# A nanobody interface on an Hsp90 ATPase activator homologue

The target is an actinomycete protein containing an Activator of Hsp90 ATPase homologue 1/2-like C-terminal domain. The binding site combines helical residues with neighbouring strands and loops, and the binder is a nanobody of 124 residues.

Target sequence: MTDTTIAGDFTAVLDLPAAPEDLIALFTSPEGVSRWWGPTTGDGKIGGVLVISFGEHGQNAVRVLQTDPGRVVWEPVVADGLTPTGHTHEWLGTTIEVEVRAAGEGAQLHFRHRGLTPKLACWDDCVAGWNHFMASISSLLRTGSGHPYGS

Starting nanobody: QVQLVESGGGLVQPGGSLRLSCAASGFTVKPRRYAWFRQAPGKEREGVSWLYRMFGFATYVDSVKDRFTISRHNANNTVYLQMNMLKPEDTAIYYCAAKTSYYGRGTEDKFDYWGQGTQVTVSS

Backbone model:
Amino acid sequence: MTDTTIAGDFTAVLDLPAAPEDLIALFTSPEGVSRWWGPTTGDGKIGGVLVISFGEHGQNAVRVLQTDPGRVVWEPVVADGLTPTGHTHEWLGTTIEVEVRAAGEGAQLHFRHRGLTPKLACWDDCVAGWNHFMASISSLLRTGSGHPYGS
Amino acid sequence: QVQLVESGGGLVQPGGSLRLSCAASGFTVKPRRYAWFRQAPGKEREGVSWLYRMFGFATYVDSVKDRFTISRHNANNTVYLQMNMLKPEDTAIYYCAAKTSYYGRGTEDKFDYWGQGTQVTVSS
């Protein structure tokens, strides 16, 4: 079951009016991530670390494991901010996976946070957060404006 | 002792604005969520807006989306609800709530701390 969703992993599927490469670009650079998630610094190339800031709420950090033409994989890593996000430690050992395929005149984005399940204490908050930021991506591509932290 | 104290309610004409405040004190563990709830006469208490500590974002019920804004100022430990374009159906007692626990899956009845409420009346 190489692609079988474990019951309860967070997933989302977005149908977006954008080319697959434009969707991948949202996950592979600080500039791209900043448009939908939050102010981001660092390096989006394979082996690089992206650091997303949420002001007084802390930072998330992800290492880029894979950047293929239709796929990005991140692994959460320890953020050393002064105020960590509330459940950053629960993300350790999970992966964030994005797959994108052309569909009609646009593309379909498949988002999966492997290991984010109802067993985690942060489940409700993290699901609410991902739903908000998936809507941020959709808004960005449909209207030109996302809803990243700070906007 | 944890306390949530609401203020800023009052009488306002349709189309008007009010800003509710919720002064929070006594927490030893930072709340993971703040929320505003409301209860109109003869109705069940309903959630209006939620502020999530994780990632610092807010959500709203559809009926108030784009009219109400929840926010928090860390310096004075106060949660606000800016209410614009008020309608008669927004008339209710408004309650501030906070959640520090990890049990209960976002249901309205699972908030750990509640204020006593402030009345908002919208009438022409």

Numbering is sequential along each chain and follows no antibody scheme. The site offers acidic groups at Glu56, Asp124 and Asp125, and aromatic rings that include Phe54, His87, Trp91, His132 and Phe133.

Every structure and outcome here is a model prediction, not an experimental result. Each trial applies several swaps to the incumbent, the best nanobody so far, and is compared with it.

## The helical face around Asp125 and Ala128

The first trial changes arginine 33 to glutamate, phenylalanine 57 to proline and glycine 106 to arginine. In CDR1, Arg33 forms a salt bridge with the target's Asp125. In CDR2, Phe57 rests on the target's Ala128, Gly129 and His132, and in CDR3 the Gly106 backbone hydrogen-bonds to its Asp124. Once these swaps are made, the nanobody is predicted to bind far more loosely. No reliable pose emerges. Glutamate may repel Asp125, and proline may distort CDR2.

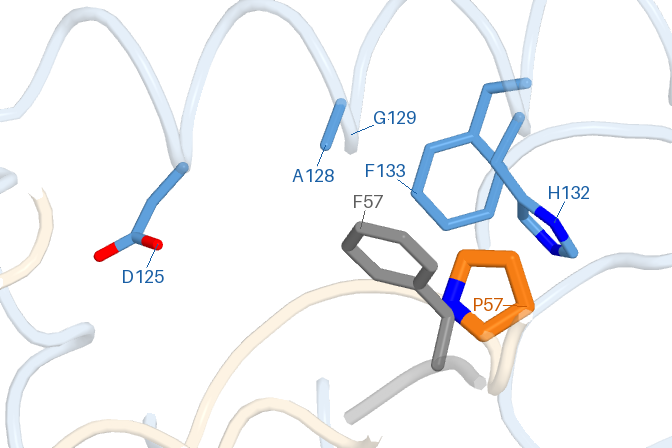
Phenylalanine 57 to proline, overlaid on the earlier pose near the target's Ala128, Gly129 and His132, with the old side chain gray, the new one orange and target residues blue. Throughout, dashed lines are the polar contacts of just the one model drawn; the discussion ignores those that don't recur across predictions.

The second trial changes tyrosine 52 to lysine and glycine 106 to tyrosine. Tyr52, in CDR2, lies against the target's Ala128, while Gly106 bonds to its Asp124. The expectation is that binding weakens greatly. The complex cannot be placed with confidence. Lysine lacks a flat packing surface, and a ring at 106 may crowd the backbone's approach.

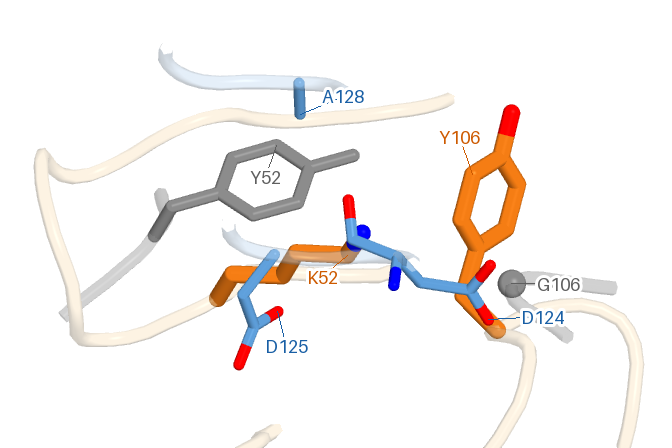
Tyrosine 52 to lysine and glycine 106 to tyrosine, near the target's Asp124, Asp125 and Ala128.

The third trial changes tyrosine 52 to phenylalanine, tyrosine 102 to tryptophan and glycine 106 to serine. Tyr52 and Gly106 have the contacts just described, and Tyr102, in CDR3, leans on the target's His87 and Ala121. This variant shows a loss in predicted affinity. Its pose is uncertain, so contacts cannot explain why such conservative swaps are costly.

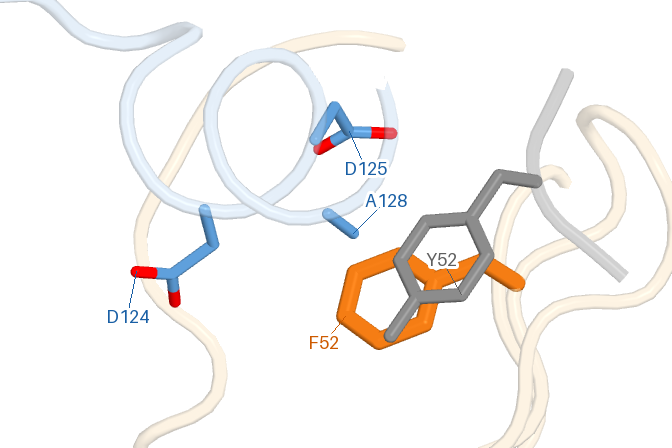
Tyrosine 52 to phenylalanine, beside the target's Asp124, Asp125 and Ala128.

## The margins at His57, His132 and Pro118

The fourth trial changes arginine 53 to asparagine, phenylalanine 57 to threonine and tyrosine 102 to methionine. The backbone of Arg53, in CDR2, hydrogen-bonds to the target's His57, while Phe57 and Tyr102 cover its Ala128 and His87 regions respectively. With these swaps, computed affinity falls steeply. No dependable arrangement is found, and the replacement of nonpolar ring surface is one possible cause.

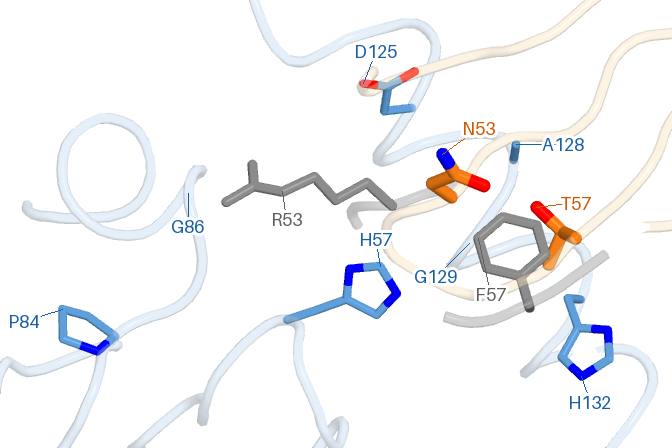
Phenylalanine 57 to threonine and arginine 53 to asparagine, near the target's His57, Ala128, Gly129 and His132.

The fifth trial changes phenylalanine 57 to valine and arginine 105 to alanine. Phe57 covers the target's Ala128, Gly129 and His132. Arg105, in CDR3, touches the target's Pro118 and Trp123 and hydrogen-bonds to the Pro118 backbone. Put simply, the nanobody is predicted to stick more tightly, and it becomes the incumbent.

Val57 now meets the target's His132 and Phe133, and Ala105 still touches its Pro118. The nanobody's Tyr102 takes over the bond to the Pro118 backbone and gains contact with Asp124. Smaller side chains may let the loops settle more closely, though neither swap can be credited alone.

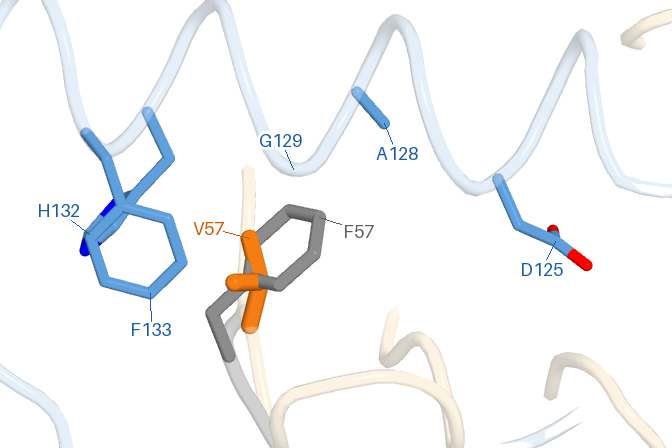
Phenylalanine 57 to valine, beside the target's Ala128, Gly129, His132 and Phe133.

## The aspartates and the neighbouring nonpolar surface

The sixth trial changes arginine 33 to alanine, methionine 54 to phenylalanine and lysine 99 to arginine. Arg33 and the CDR3 residue Lys99 pair with the target's Asp125 and Asp124 respectively, and Met54, in CDR2, touches its His87, Asp125 and Cys126. This variant should bind far less avidly than the incumbent. Its placement is unresolved, but alanine cannot form a salt bridge, which may contribute.

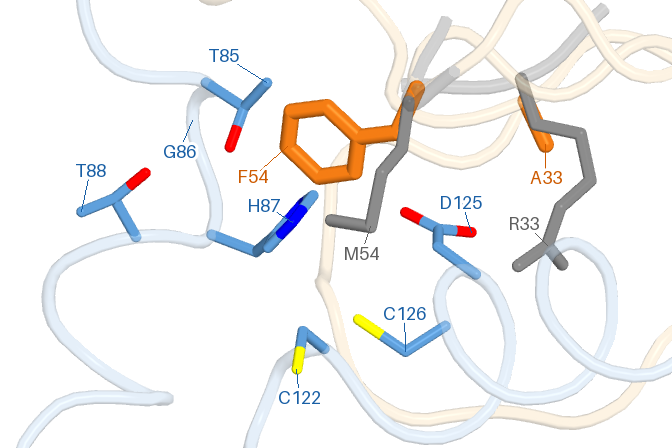
Methionine 54 to phenylalanine and arginine 33 to alanine, near the target's His87, Asp125 and Cys126.

The seventh trial changes arginine 33 to asparagine, tyrosine 102 to phenylalanine and alanine 105 to isoleucine. Arg33 pairs with the target's Asp125, and Ala105 touches its Pro118. Tyr102 bonds to the Pro118 backbone and lies along Leu120, Ala121 and Asp124. Once altered, the nanobody is predicted to bind much more loosely. No convincing pose remains, perhaps because both a positive charge and a hydrogen-bonding hydroxyl are gone.

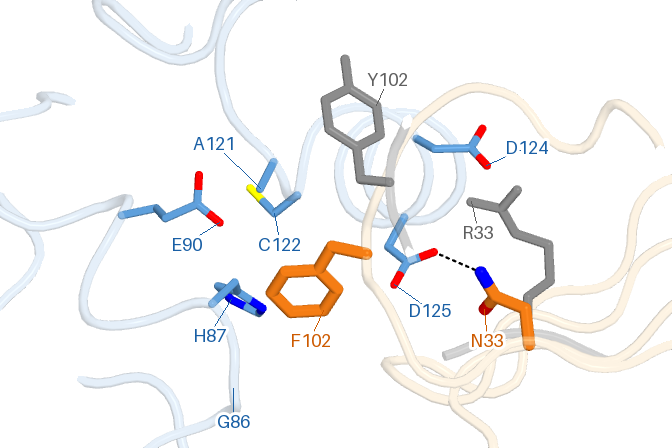
Tyrosine 102 to phenylalanine and arginine 33 to asparagine, near the target's Ala121, Asp124 and Asp125.

The eighth trial changes arginine 33 to valine, methionine 54 to phenylalanine and phenylalanine 55 to glycine. Arg33 and Met54 both meet the target's Asp125, while Phe55, in CDR2, nestles among the target's Phe54, Thr85, Trp91, Gly129 and Phe133. Binding is expected to weaken sharply. The pose is indeterminate. Glycine presumably leaves the aromatic pocket empty, and valine offers Asp125 no charge.

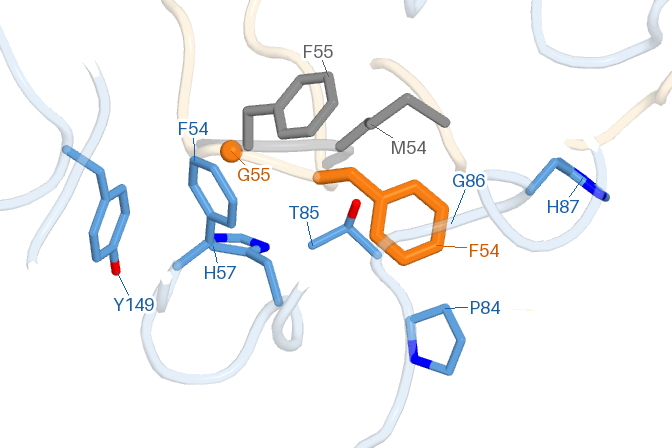
Methionine 54 to phenylalanine and phenylalanine 55 to glycine, overlaid on the earlier pose near the target's Phe54, Thr85 and His87.

The ninth trial changes arginine 32 to isoleucine, tyrosine 52 to tryptophan and tyrosine 102 to lysine. Arg32, in CDR1, pairs with the target's Asp125 and bonds to its Ala121 backbone. Tyr52 covers the target's Asp125 and Ala128, and Tyr102 bonds to its Pro118. The result is a large loss in predicted affinity, with no trustworthy pose. Isoleucine cannot reproduce arginine's polar contacts, and tryptophan may be too bulky against the helix.

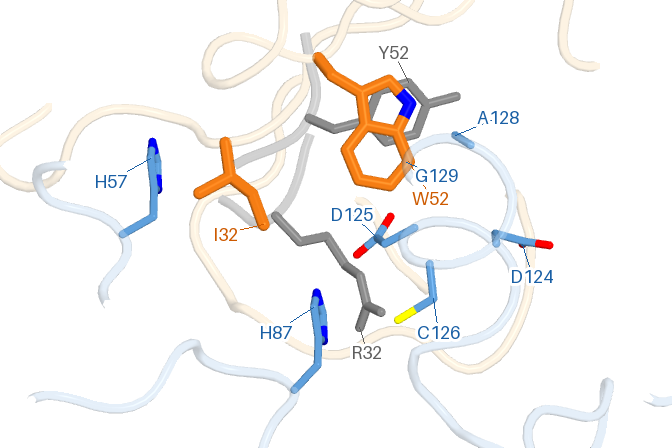
Tyrosine 52 to tryptophan and arginine 32 to isoleucine, near the target's Asp125 and Ala128.

## The CDR2 footprint and its CDR3 flank

The tenth trial changes arginine 53 to valine, phenylalanine 55 to asparagine and tyrosine 102 to isoleucine. The Arg53 backbone bonds to the target's His57, Phe55 fills its aromatic pocket, and Tyr102 bonds to its Pro118. With these swaps, modelled affinity drops heavily. The nanobody finds no settled position. Small, polar asparagine probably suits the pocket poorly, and isoleucine has no hydroxyl for Pro118.

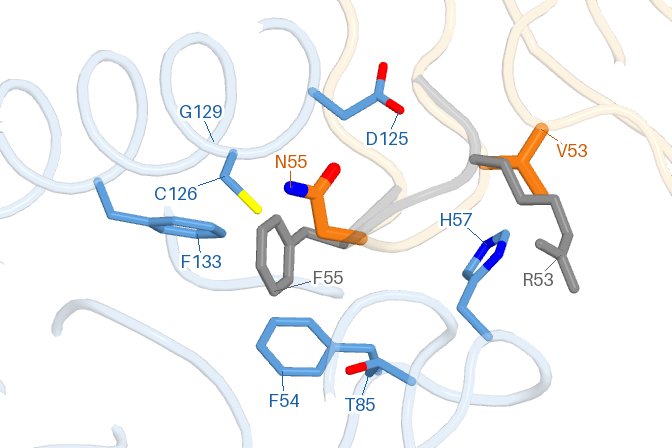
Phenylalanine 55 to asparagine and arginine 53 to valine, near the target's Phe54, His57 and Phe133.

The eleventh trial changes tyrosine 52 to lysine, alanine 58 to glutamine and tyrosine 102 to tryptophan. Tyr52 covers the target's Asp125 and Ala128, Ala58 in CDR2 grazes its His132, and Tyr102 bonds to its Pro118. In short, the variant is predicted to stick far less tightly. No pose is secure. Lysine's possible attraction to Asp125 seems insufficient to offset the other changes in shape and chemistry.

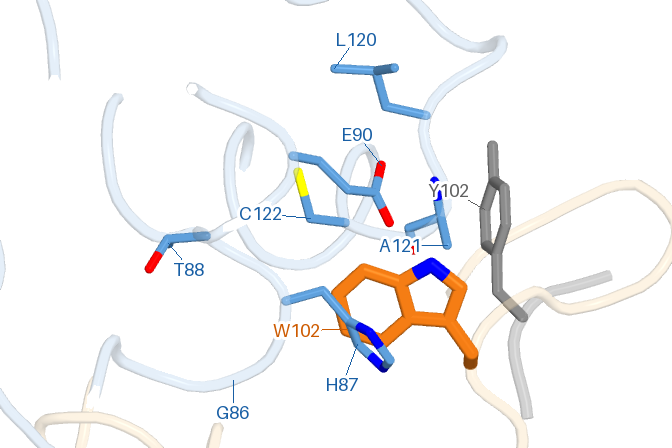
Tyrosine 102 to tryptophan, overlaid on the earlier pose near the target's His87, Leu120 and Ala121.

The twelfth trial changes tyrosine 52 to histidine, phenylalanine 55 to tyrosine and glycine 56 to aspartate. Tyr52 lies on the target's helix, Phe55 occupies its pocket, and Gly56 brushes its His57 and Tyr149. This nanobody should bind much less avidly than the incumbent.

The pose shifts. His52 hydrogen-bonds to the target's Asp125, Tyr55 to its Asn60 and His87, and Asp56 to its His57. Arg53 also pairs with the target's Glu56, and Gly106 bonds to its Asp124. However, Tyr55 lacks the old contacts with Thr85 and Trp91, Val57 leaves Phe133, and the Lys99 salt bridge and Tyr102 hydrogen bond disappear. The added polar contacts apparently do not repay the disruption.

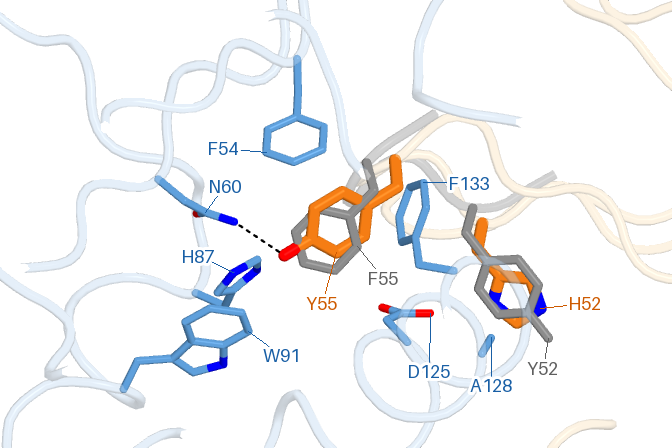
Phenylalanine 55 to tyrosine and tyrosine 52 to histidine, near the target's Asn60, His87, Trp91 and Asp125.

## The surface between His57 and Asp124

The thirteenth trial changes arginine 33 to asparagine and arginine 53 to asparagine. Arg33 pairs with the target's Asp125, and the Arg53 backbone bonds to its His57. Once both swaps are made, predicted binding is far looser.

Asn53 keeps the backbone bond, and Asn33 hydrogen-bonds to Asp125. In a shifted pose, the nanobody's Tyr102 and Tyr103 reach the target's Gly86 and Ala121 respectively, but Arg32 loses its salt bridge and its bond to Ala121, and Lys99 parts from Asp124. A neutral hydrogen bond may be too weak to hold this charged network in register.

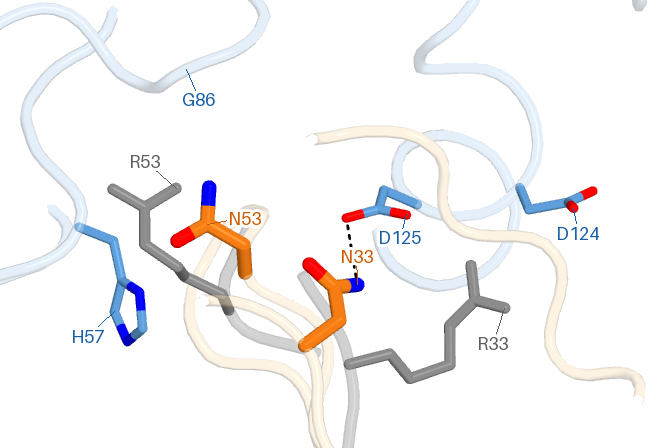
Arginine 53 to asparagine and arginine 33 to asparagine, near the target's His57, Asp124 and Asp125.

The fourteenth trial changes tyrosine 34 to valine, arginine 53 to leucine and methionine 54 to phenylalanine. Tyr34, in CDR1, has no persistent target contact. Arg53 bonds to the target's His57, and Met54 touches its His87, Asp125 and Cys126. Binding is expected to strengthen, and this variant becomes the incumbent.

Val34 likewise makes no lasting contact, and Leu53 preserves the backbone bond. The new ring at 54 spreads over the target's Gly86, His87, Cys122 and Asp125, while Arg32 gains packing against Asp125. The ring may fill this surface better than methionine, although the swaps are not separated. Both earlier variants carrying it also lacked Arg33, which could explain their predicted losses.

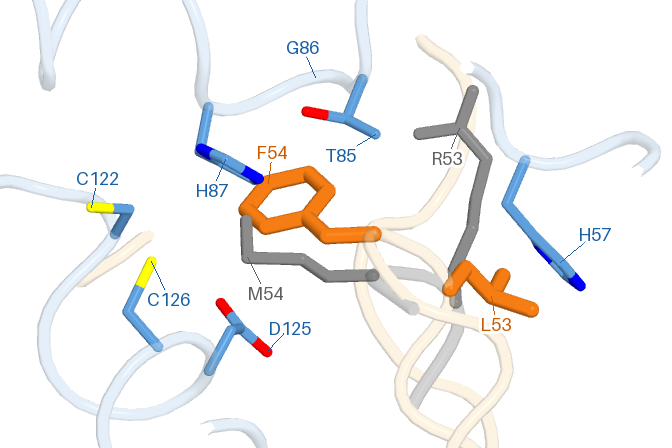
Methionine 54 to phenylalanine and arginine 53 to leucine, near the target's His57, Gly86, His87, Cys122 and Asp125.

The fifteenth trial changes arginine 33 to serine, leucine 53 to isoleucine and glutamate 108 to isoleucine. Arg33 pairs with the target's Asp125, Leu53 bonds to its His57, and Glu108, in CDR3, presses against its similarly charged Asp124. The variant shows a large loss in computed affinity and has no reliable pose. Any relief of repulsion at 108 may be outweighed by losing the salt bridge.

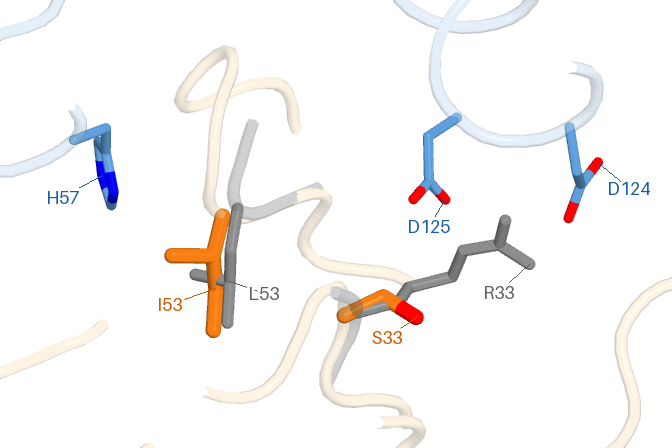
Leucine 53 to isoleucine and arginine 33 to serine, near the target's His57, Asp124 and Asp125.

The sixteenth trial changes arginine 33 to tyrosine, lysine 99 to glutamate and tyrosine 102 to tryptophan. Arg33 and Lys99 pair with the target's aspartates, while Tyr102 bonds to its Pro118 and lies along Leu120, Ala121, Trp123 and Asp124. With these swaps, predicted affinity falls a long way. The arrangement is unresolved, plausibly because positive charge is removed and glutamate would face Asp124.

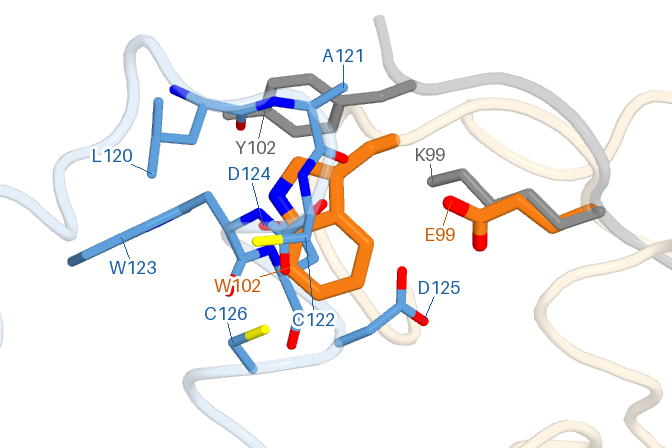
Tyrosine 102 to tryptophan and lysine 99 to glutamate, overlaid on the earlier pose near the target's Ala121, Trp123 and Asp124.

## The interface as a whole

The best design comes from the fourteenth trial. It carries tyrosine 34 to valine, arginine 53 to leucine, methionine 54 to phenylalanine, phenylalanine 57 to valine and arginine 105 to alanine. It is predicted to bind far better than the starting nanobody, with moderate confidence in the modelled interface.

Final nanobody: QVQLVESGGGLVQPGGSLRLSCAASGFTVKPRRVAWFRQAPGKEREGVSWLYLFFGVATYVDSVKDRFTISRHNANNTVYLQMNMLKPEDTAIYYCAAKTSYYGAGTEDKFDYWGQGTQVTVSS

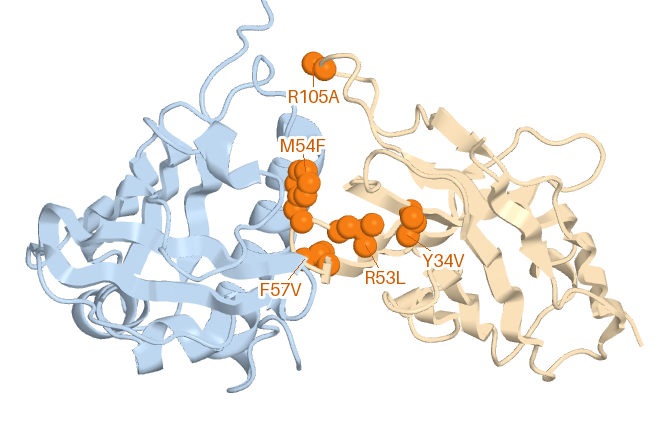
The final complex, with the target pale blue, the nanobody pale orange and side chains that differ from the start as orange spheres.

The predictions favor positive charge facing the target's aspartates: arginines at binder positions 32 and 33 for Asp125, and lysine at 99 for Asp124. In CDR2, they favor phenylalanine at 55 for the pocket beside the target's Phe54 and Trp91, phenylalanine at 54 against its His87 and Cys122, and compact valine at 57 against its His132 and Phe133. Position 53 bonds to the target's His57 through its backbone and accommodates leucine. Tyrosine is favored at 52 over the target's Ala128, and at 102, where it bonds to Pro118 alongside a small residue at 105.

Because the swaps come in groups, these preferences remain inferences. The predictions argue against removing Arg33, placing further acids near the aspartates, replacing Tyr52 or Tyr102, or trading the nonpolar ring at 55 for a smaller or more polar side chain.